Side-chain replacements in a minibinder against an Akanthomyces cupin protein

The target was a cupin type-2 domain-containing protein from Akanthomyces, possibly a single domain of it: MSISIPKSFSAITDTWAPHLVASVNGQHIKIAKIDGSFVFHSHPESEEVFYVLSGRLTMKFEDRDDIVMDTGDMYVVPKGVRHCPVADNAQIMLVEAADTINTGDAPASERTRAVNNRFHGN

The starting design was an 87-residue minibinder: SPLTKEELAEEFMRVARELIAALERAMRRVARSRGSRRRRRRRLAELREAIRNLRRGLRRVARGGFYSYEDLQYYIQVMRRFIKKLQ

Predicted complex (target, then binder):
Amino acid sequence: MSISIPKSFSAITDTWAPHLVASVNGQHIKIAKIDGSFVFHSHPESEEVFYVLSGRLTMKFEDRDDIVMDTGDMYVVPKGVRHCPVADNAQIMLVEAADTINTGDAPASERTRAVNNRFHGN
Amino acid sequence: SPLTKEELAEEFMRVARELIAALERAMRRVARSRGSRRRRRRRLAELREAIRNLRRGLRRVARGGFYSYEDLQYYIQVMRRFIKKLQ
Repeated sequence: MSISIPKSFSAITDTWAPHLVASVNGQHIKIAKIDGSFVFHSHPESEEVFYVLSGRLTMKFEDRDDIVMDTGDMYVVPKGVRHCPVADNAQIMLVEAADTINTGDAPASERTRAVNNRFHGN
Repeated sequence: SPLTKEELAEEFMRVARELIAALERAMRRVARSRGSRRRRRRRLAELREAIRNLRRGLRRVARGGFYSYEDLQYYIQVMRRFIKKLQ
């Protein structure tokens, strides 16, 4: 059975709460609604794909210029690069290692969320 | 004069321990709550993972050199905000 990303988003009410939609070759494909500012963090051991499905995302960095991503844009955050996504009611897809913790090397905060697996049990 | 990096790392660890205690209190409140068993289980898992993360962070900062001076300042404020929200 295929997965409808639009229908999946209609069931999501929280922001910054990654929801698993598929697993492939040790990677997780996740979706999230995002609003406001995340937290600066990095993933020393893995890369992370951000793909904007709706709205606009500003990726803020500590060591380089910010990147503004419109709907349809994709960016791969390199290993160990500290970053902070900022958005006004955007919808994104993430592709990342199955063991990725959303806030990475940052201490736990209100942004630290367990992956929601409600869709994956189908 | 400003705090040394060592003093700031000690403050980070103190605030992280305070946050762990606040999360443990929040877990006890959730465990006693009524309502959906599934929603309760999910909330407890999130709080448990947050505690594991903070314990790892305590070990890393205690070893020295994990965070920069500026990152320590930033994360102390992030943790303080979270403690406040858990009240």

The site lay in the target's loops, around V39 to H41, E62, R82 and a long stretch from I101 to the C-terminus. Binder helix 2 ran along target A106 to A114, helix 3 reached target V39, F40, R82 and A106 to E110, and the loop between them met target D105. All structures and binding outcomes described here were computed, not measured. Each step was made on the current lead, the best design up to that point, and compared with it.

The first step, D71W in binder helix 3, was predicted to impair binding severely. The aspartate had formed a salt bridge with target R82 while sitting close to the like charge of target E62. With tryptophan, the binder could not be placed reliably on the target. A broad, rigid, mostly nonpolar ring may fit poorly between these charged residues. The starting design remained the current lead.

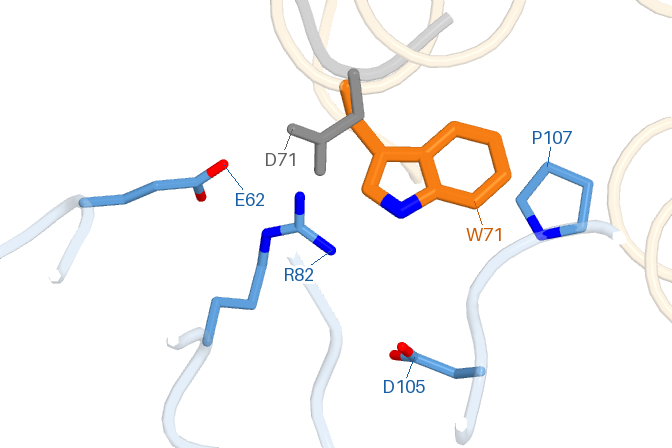
D71W beside target E62, R82, D105 and P107, with the old side chain in gray, the new one in orange and target residues in blue. Each close-up shows one of several predicted models, with close polar atoms joined by dashes; only those that persist from model to model count as bonds in the text.

With Y67F, in the binder loop, computed binding went down sharply. The tyrosine had made a hydrogen bond to the backbone of target D105, whereas phenylalanine only grazed that residue. A new contact between binder R42 and target N116 did not compensate. Since the two side chains differ only by a hydroxyl, that bond was probably an important anchor. Tyrosine was kept.

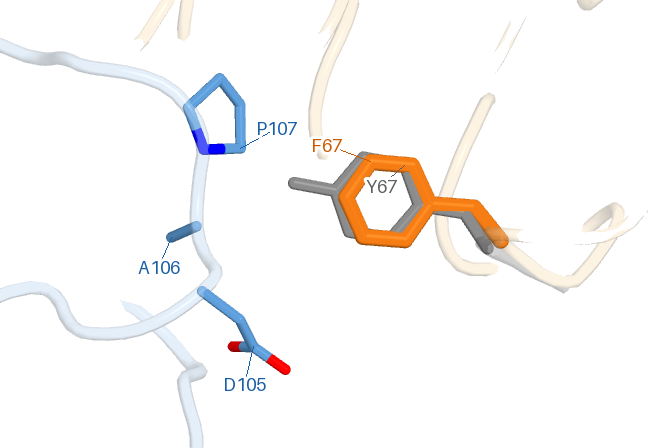
Y67F with target D105, A106 and P107.

Next came R42Q and E46N in helix 2, and the modelled interface improved. Binder R42 had hardly reached target N116, but glutamine packed against it and hydrogen-bonded to the backbone of target A114. At position 46, asparagine gave up the glutamate's salt bridge with target R113, packed on that residue instead, and also bonded to the A114 backbone. Binder E49 now touched target A114 as well. Neutral amides seem well suited to this exposed backbone, although the two replacements could not be credited separately. This design became the current lead.

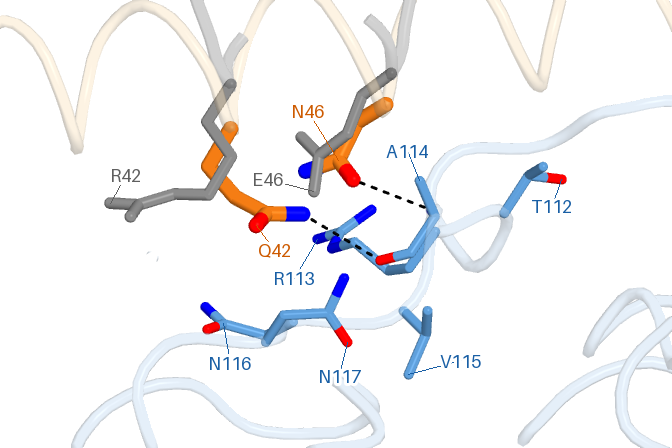
R42Q and E46N along target T112 to N117.

D71R and F82L, both in helix 3, left computed binding about level. Arginine reversed the charge pairing at position 71, forming a salt bridge with target E62 while lying against the like-charged target R82. Leucine kept the phenylalanine's packing on target S109 and E110 but not A108. Binder N53 lost its hold on target A106 to A108, and binder A50 gained contact with target T112. Either charge at position 71 had a partner and an unfavorable neighbor, which may explain the even trade. Neither replacement was kept.

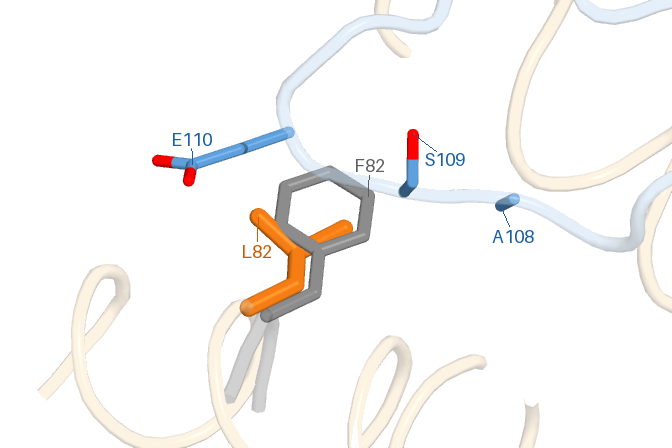
F82L with target A108, S109 and E110.

The combination of R38Y, N53L and F82L was expected to be a far weaker binder, and it yielded no dependable model of the complex. In the current lead, binder R38 lay near target R118 and N122, while binder N53 hydrogen-bonded to the backbone of target A106 and A108. Leucine cannot make such bonds, so N53L was a plausible cause, especially as F82L had just been tolerated in other company. R38Y could not be ruled out, and all three were dropped.

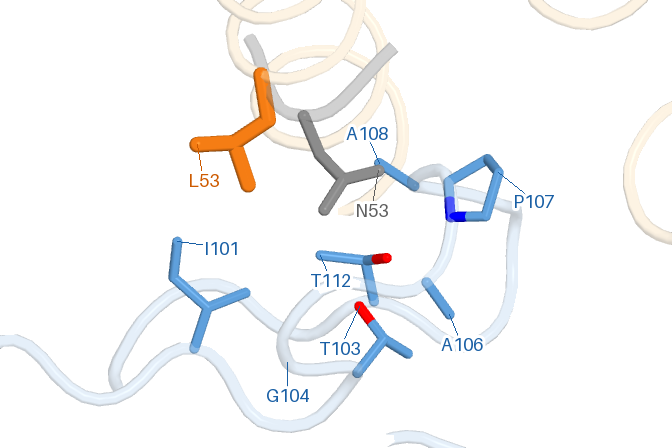
N53L among target I101, T103, G104, A106 to A108 and T112.

N46E, Y67E and Y75F together were predicted to bind much more weakly. Here too the binder's position was uncertain, so only the old contacts offered clues. N46E undid the amide that bonded to the backbone of target A114. Y67E removed the tyrosine anchor and put a negative charge near target D105. Y75F, in helix 3, removed the hydroxyl from a residue that bonded to target R82 and the F40 backbone. The earlier result at position 67 suggested that losing that tyrosine could account for much of the damage. The current lead stood.

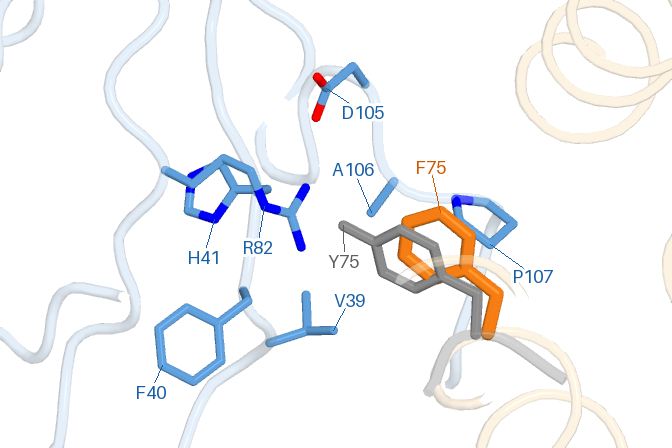
Y75F, laid onto the earlier design's pose, with target V39 to H41, R82 and D105 to P107.

Under Y67S and D71Y, the modelled interface deteriorated. The short serine made no lasting contact with the target. The new tyrosine at 71 took over hydrogen bonding to the backbone of target D105, but the salt bridge with target R82 was gone. Helix 2 picked up contacts with target I101 and R113, while binder Y74 came off target V39. The substitute bond may explain why the decline was milder than with Y67F. The pair was discarded.

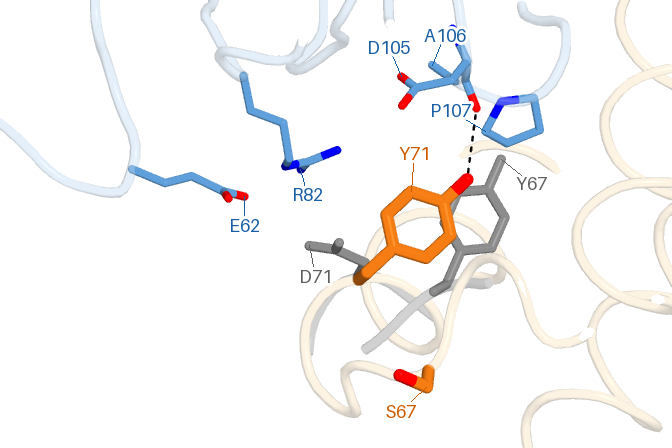
Y67S and D71Y with target E62, R82 and D105 to P107.

The single replacement E49V, in helix 2, was predicted to improve binding. Both glutamate and valine packed on target A114, and the only other change was that binder V78 left target S109, so the contacts alone did not explain the gain. A compact nonpolar side chain may simply suit the alanine's methyl group better than a carboxylate, which is costly to shield from water. V49 was carried into the current lead.

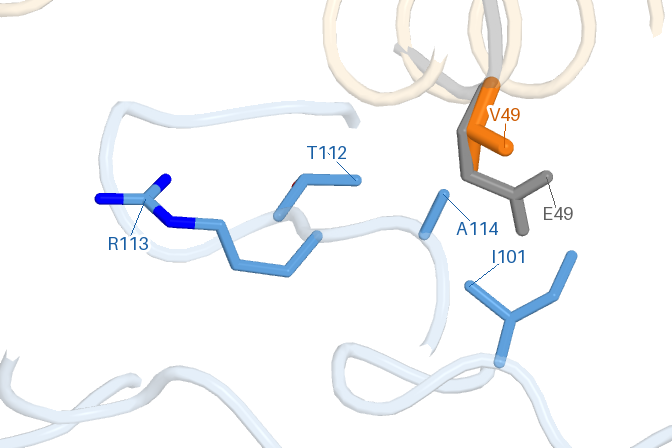
E49V with target I101, T112, R113 and A114.

L54T, also in helix 2, made no appreciable difference to predicted binding. Leucine had packed on target P107 and A108, and threonine hydrogen-bonded to the A108 backbone instead. Binder N53 shifted from target P107 and A108 toward the G104 backbone, binder L19 met target A108, and binder V49 reached target I101. The gains and losses apparently balanced, and leucine stayed in the current lead.

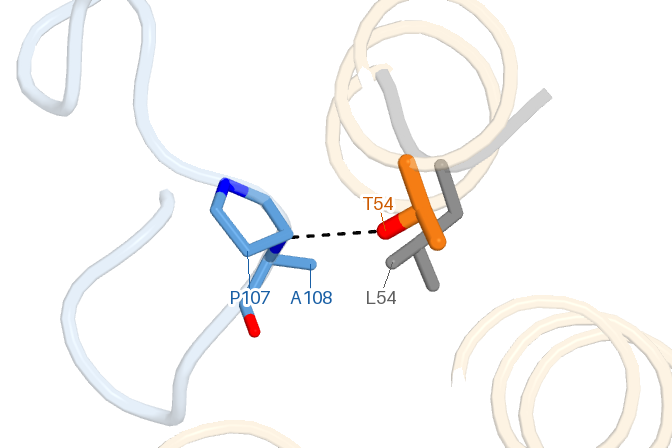
L54T with target P107 and A108.

Computed binding went down with N46D, V49A and L54I. Aspartate kept the bond to the backbone of target A114 and added a salt bridge with target R113. Alanine, however, only brushed target T112 and A114, and isoleucine held target A108 but not P107. Binder N53 traded contacts with target P107 and A108 for a bond to T103. Thinner nonpolar packing may have outweighed the new polar contacts, though no single replacement could be blamed. None was retained.

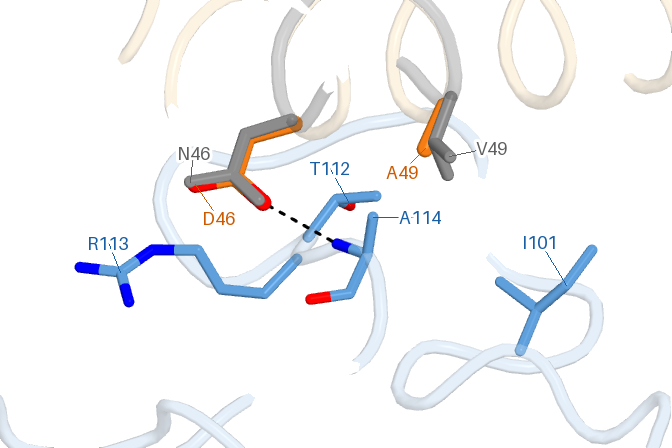
N46D and V49A with target I101, T112, R113 and A114.

A design carrying L54T, G57A and D71Q was predicted to bind more tightly. Threonine again bonded to the backbone of target A108. In helix 2, where glycine 57 had made no stable contact, alanine packed on target P107, a residue that binder positions 53 and 54 had now released. Glutamine at 71 hydrogen-bonded to target E62 and packed on target R82, engaging both without charge repulsion. Binder N53 also bonded to target T103. Because L54T alone had been neutral, the gain probably depended on G57A, D71Q or their interplay with it. All three entered the current lead.

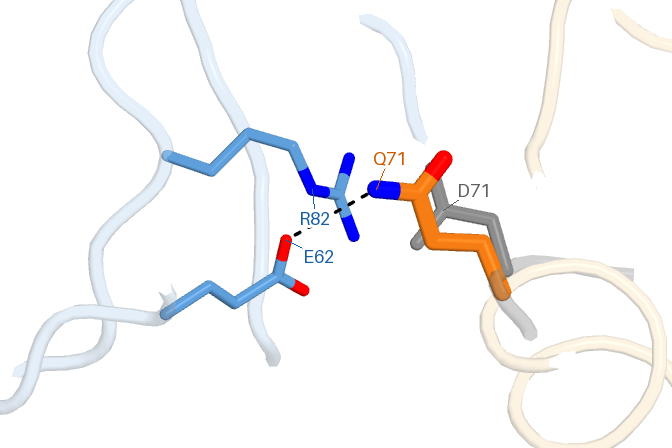
D71Q with target E62 and R82.

S1G left the modelled interface essentially as it was. Neither serine nor glycine at the binder's N-terminus engaged the target, so there was little to gain or lose. The replacement was not kept.

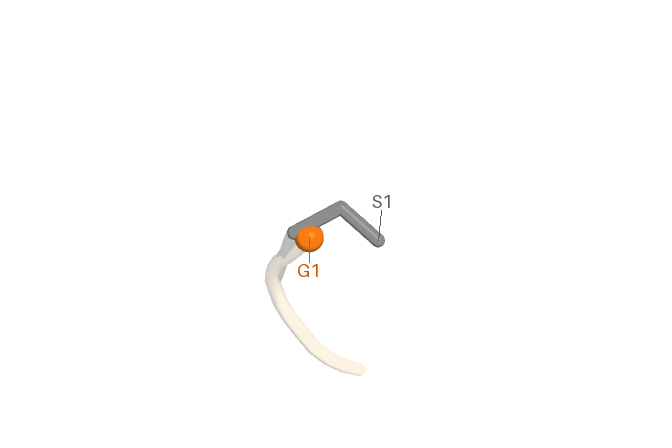
S1G, with no target residue close enough to be drawn.

F82L on its own was expected to be neither a stronger nor a weaker binder. Leucine covered target A108, S109 and E110 just as phenylalanine had, suggesting that a sizeable nonpolar side chain was enough here and an aromatic ring was optional. The current lead kept phenylalanine.

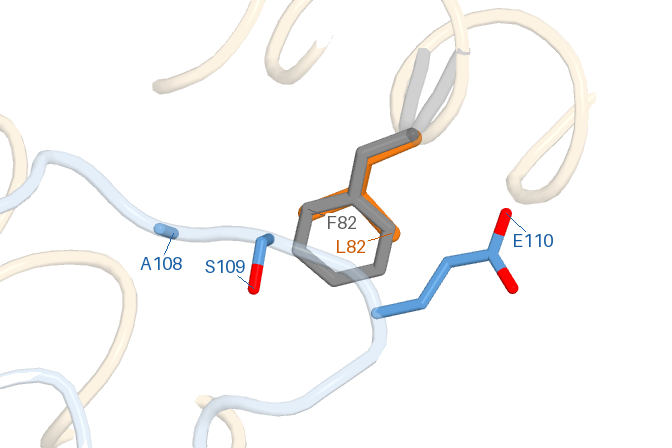
F82L against target A108, S109 and E110.

When F66Y was paired with F82L, computed binding again held steady. The new tyrosine in the binder loop kept the packing on target D105 and added a hydrogen bond to it, and binder R60 also engaged D105. Leucine behaved as before. The extra bonds brought no evident benefit, perhaps because they only replaced bonds to water. Both replacements were set aside.

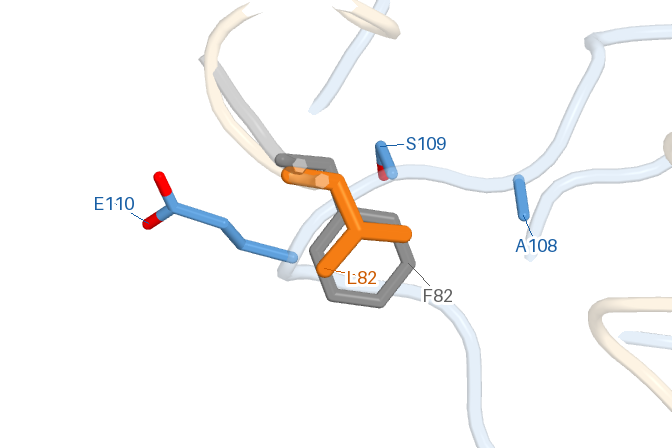
F82L, from the pair with F66Y, beside target A108 to E110.

Y75F with F82T was predicted to impair binding. Phenylalanine at 75 still packed on target A106 and P107, but it lost the tyrosine's bond to the F40 backbone and all contact with target R82. Threonine at binder position 82 reached only target S109, giving up A108 and E110. Each loss could have contributed, and the current lead was unchanged.

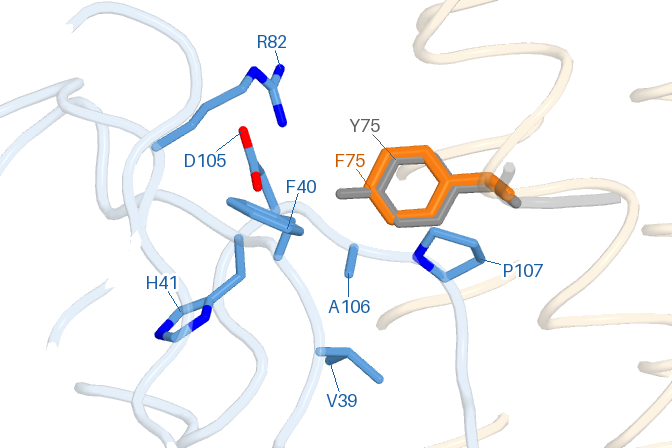
Y75F with target V39 to H41, R82 and D105 to P107.

For R60S, in helix 2, predicted binding was about the same. The arginine had only skimmed target D105, and serine made no regular contact, so this position appeared to add little. Arginine was left in place.

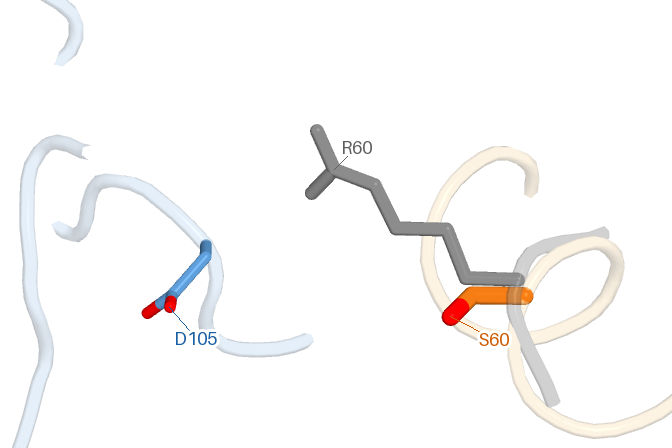
R60S near target D105.

The modelled interface deteriorated markedly with A50F and V78A. In helix 2, phenylalanine packed on target A108 and T112, which the alanine had scarcely touched. In helix 3, shortening valine to alanine removed its packing on target V39 and S109. The ring may have crowded the target loop, the smaller residue may have left a gap, or both. The pair was rejected.

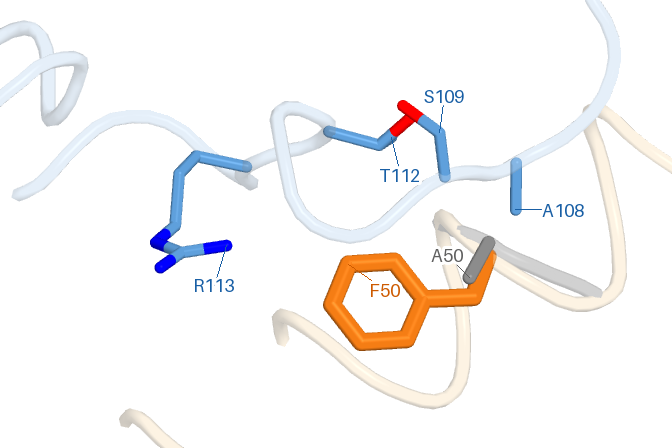
A50F with target A108, S109, T112 and R113.

R60K, Q71G and Y74D gave what was expected to be a weaker binder. None of the new residues held a contact with the target. Position 60 had offered little anyway, but glycine abandoned target E62 and R82, and aspartate lost the tyrosine's packing on target V39 and F40 and its bond to the F40 backbone. Binder Y75 and V78 also loosened from target R82 and V39, respectively. The changes in helix 3 were the likelier cause, and nothing was carried forward.

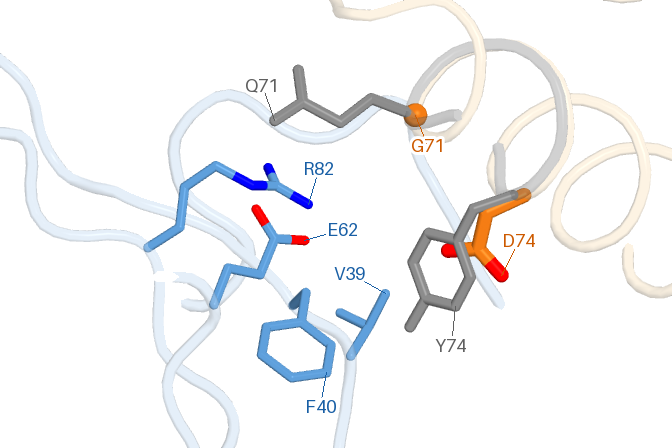
Q71G and Y74D with target V39, F40, E62 and R82.

The best design overall was therefore the current lead, carrying R42Q, E46N, E49V, L54T, G57A and D71Q. It had a confidently modelled interface and was predicted to bind far more tightly than the starting design.

Final sequence: SPLTKEELAEEFMRVARELIAALERAMRRVARSRGSRRRRRQRLANLRVAIRNTRRALRRVARGGFYSYEQLQYYIQVMRRFIKKLQ

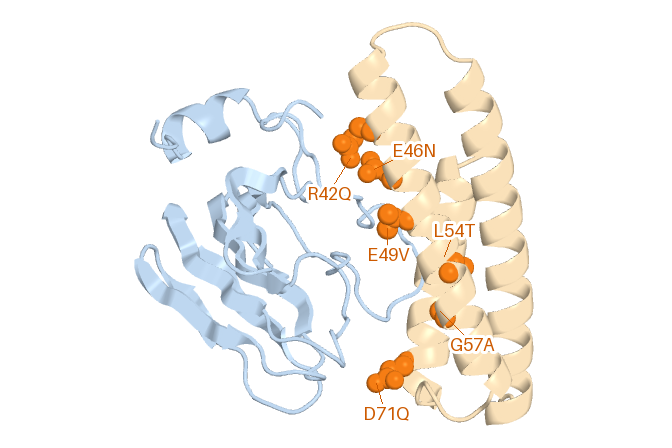
The whole final complex, with the target in pale blue, the binder in pale orange and the side chains that differ from the start as orange spheres.

Against this target, the predictions favor neutral polar side chains that bond to exposed loop backbone. The clearest case is tyrosine at binder position 67, facing target D105. Tyrosines at 74 and 75 hold target F40, amides at 42 and 46 hold target A114, and N53 and T54 follow target T103 to A108. Glutamine at 71 appears to suit the opposite charges of target E62 and R82. Much of this support comes from replacements made in groups.

The predictions also favor nonpolar packing of matched size: valine at binder position 49 against target I101 and A114, alanine at 57 beside F12 and M79 on target P107, valine at 78 against target V39 and S109, and phenylalanine or leucine at 82 along target A108 to E110. Binder positions 1 and 60 look tolerant, and an added salt bridge or hydrogen bond does not guarantee a gain. The predictions argue most directly against removing the hydroxyl at 67 or placing tryptophan at 71. Less certainly, they argue against leucine at 53, a large ring at 50, losing the tyrosines at 74 and 75, and shrinking the side chains at 49, 78 and 82.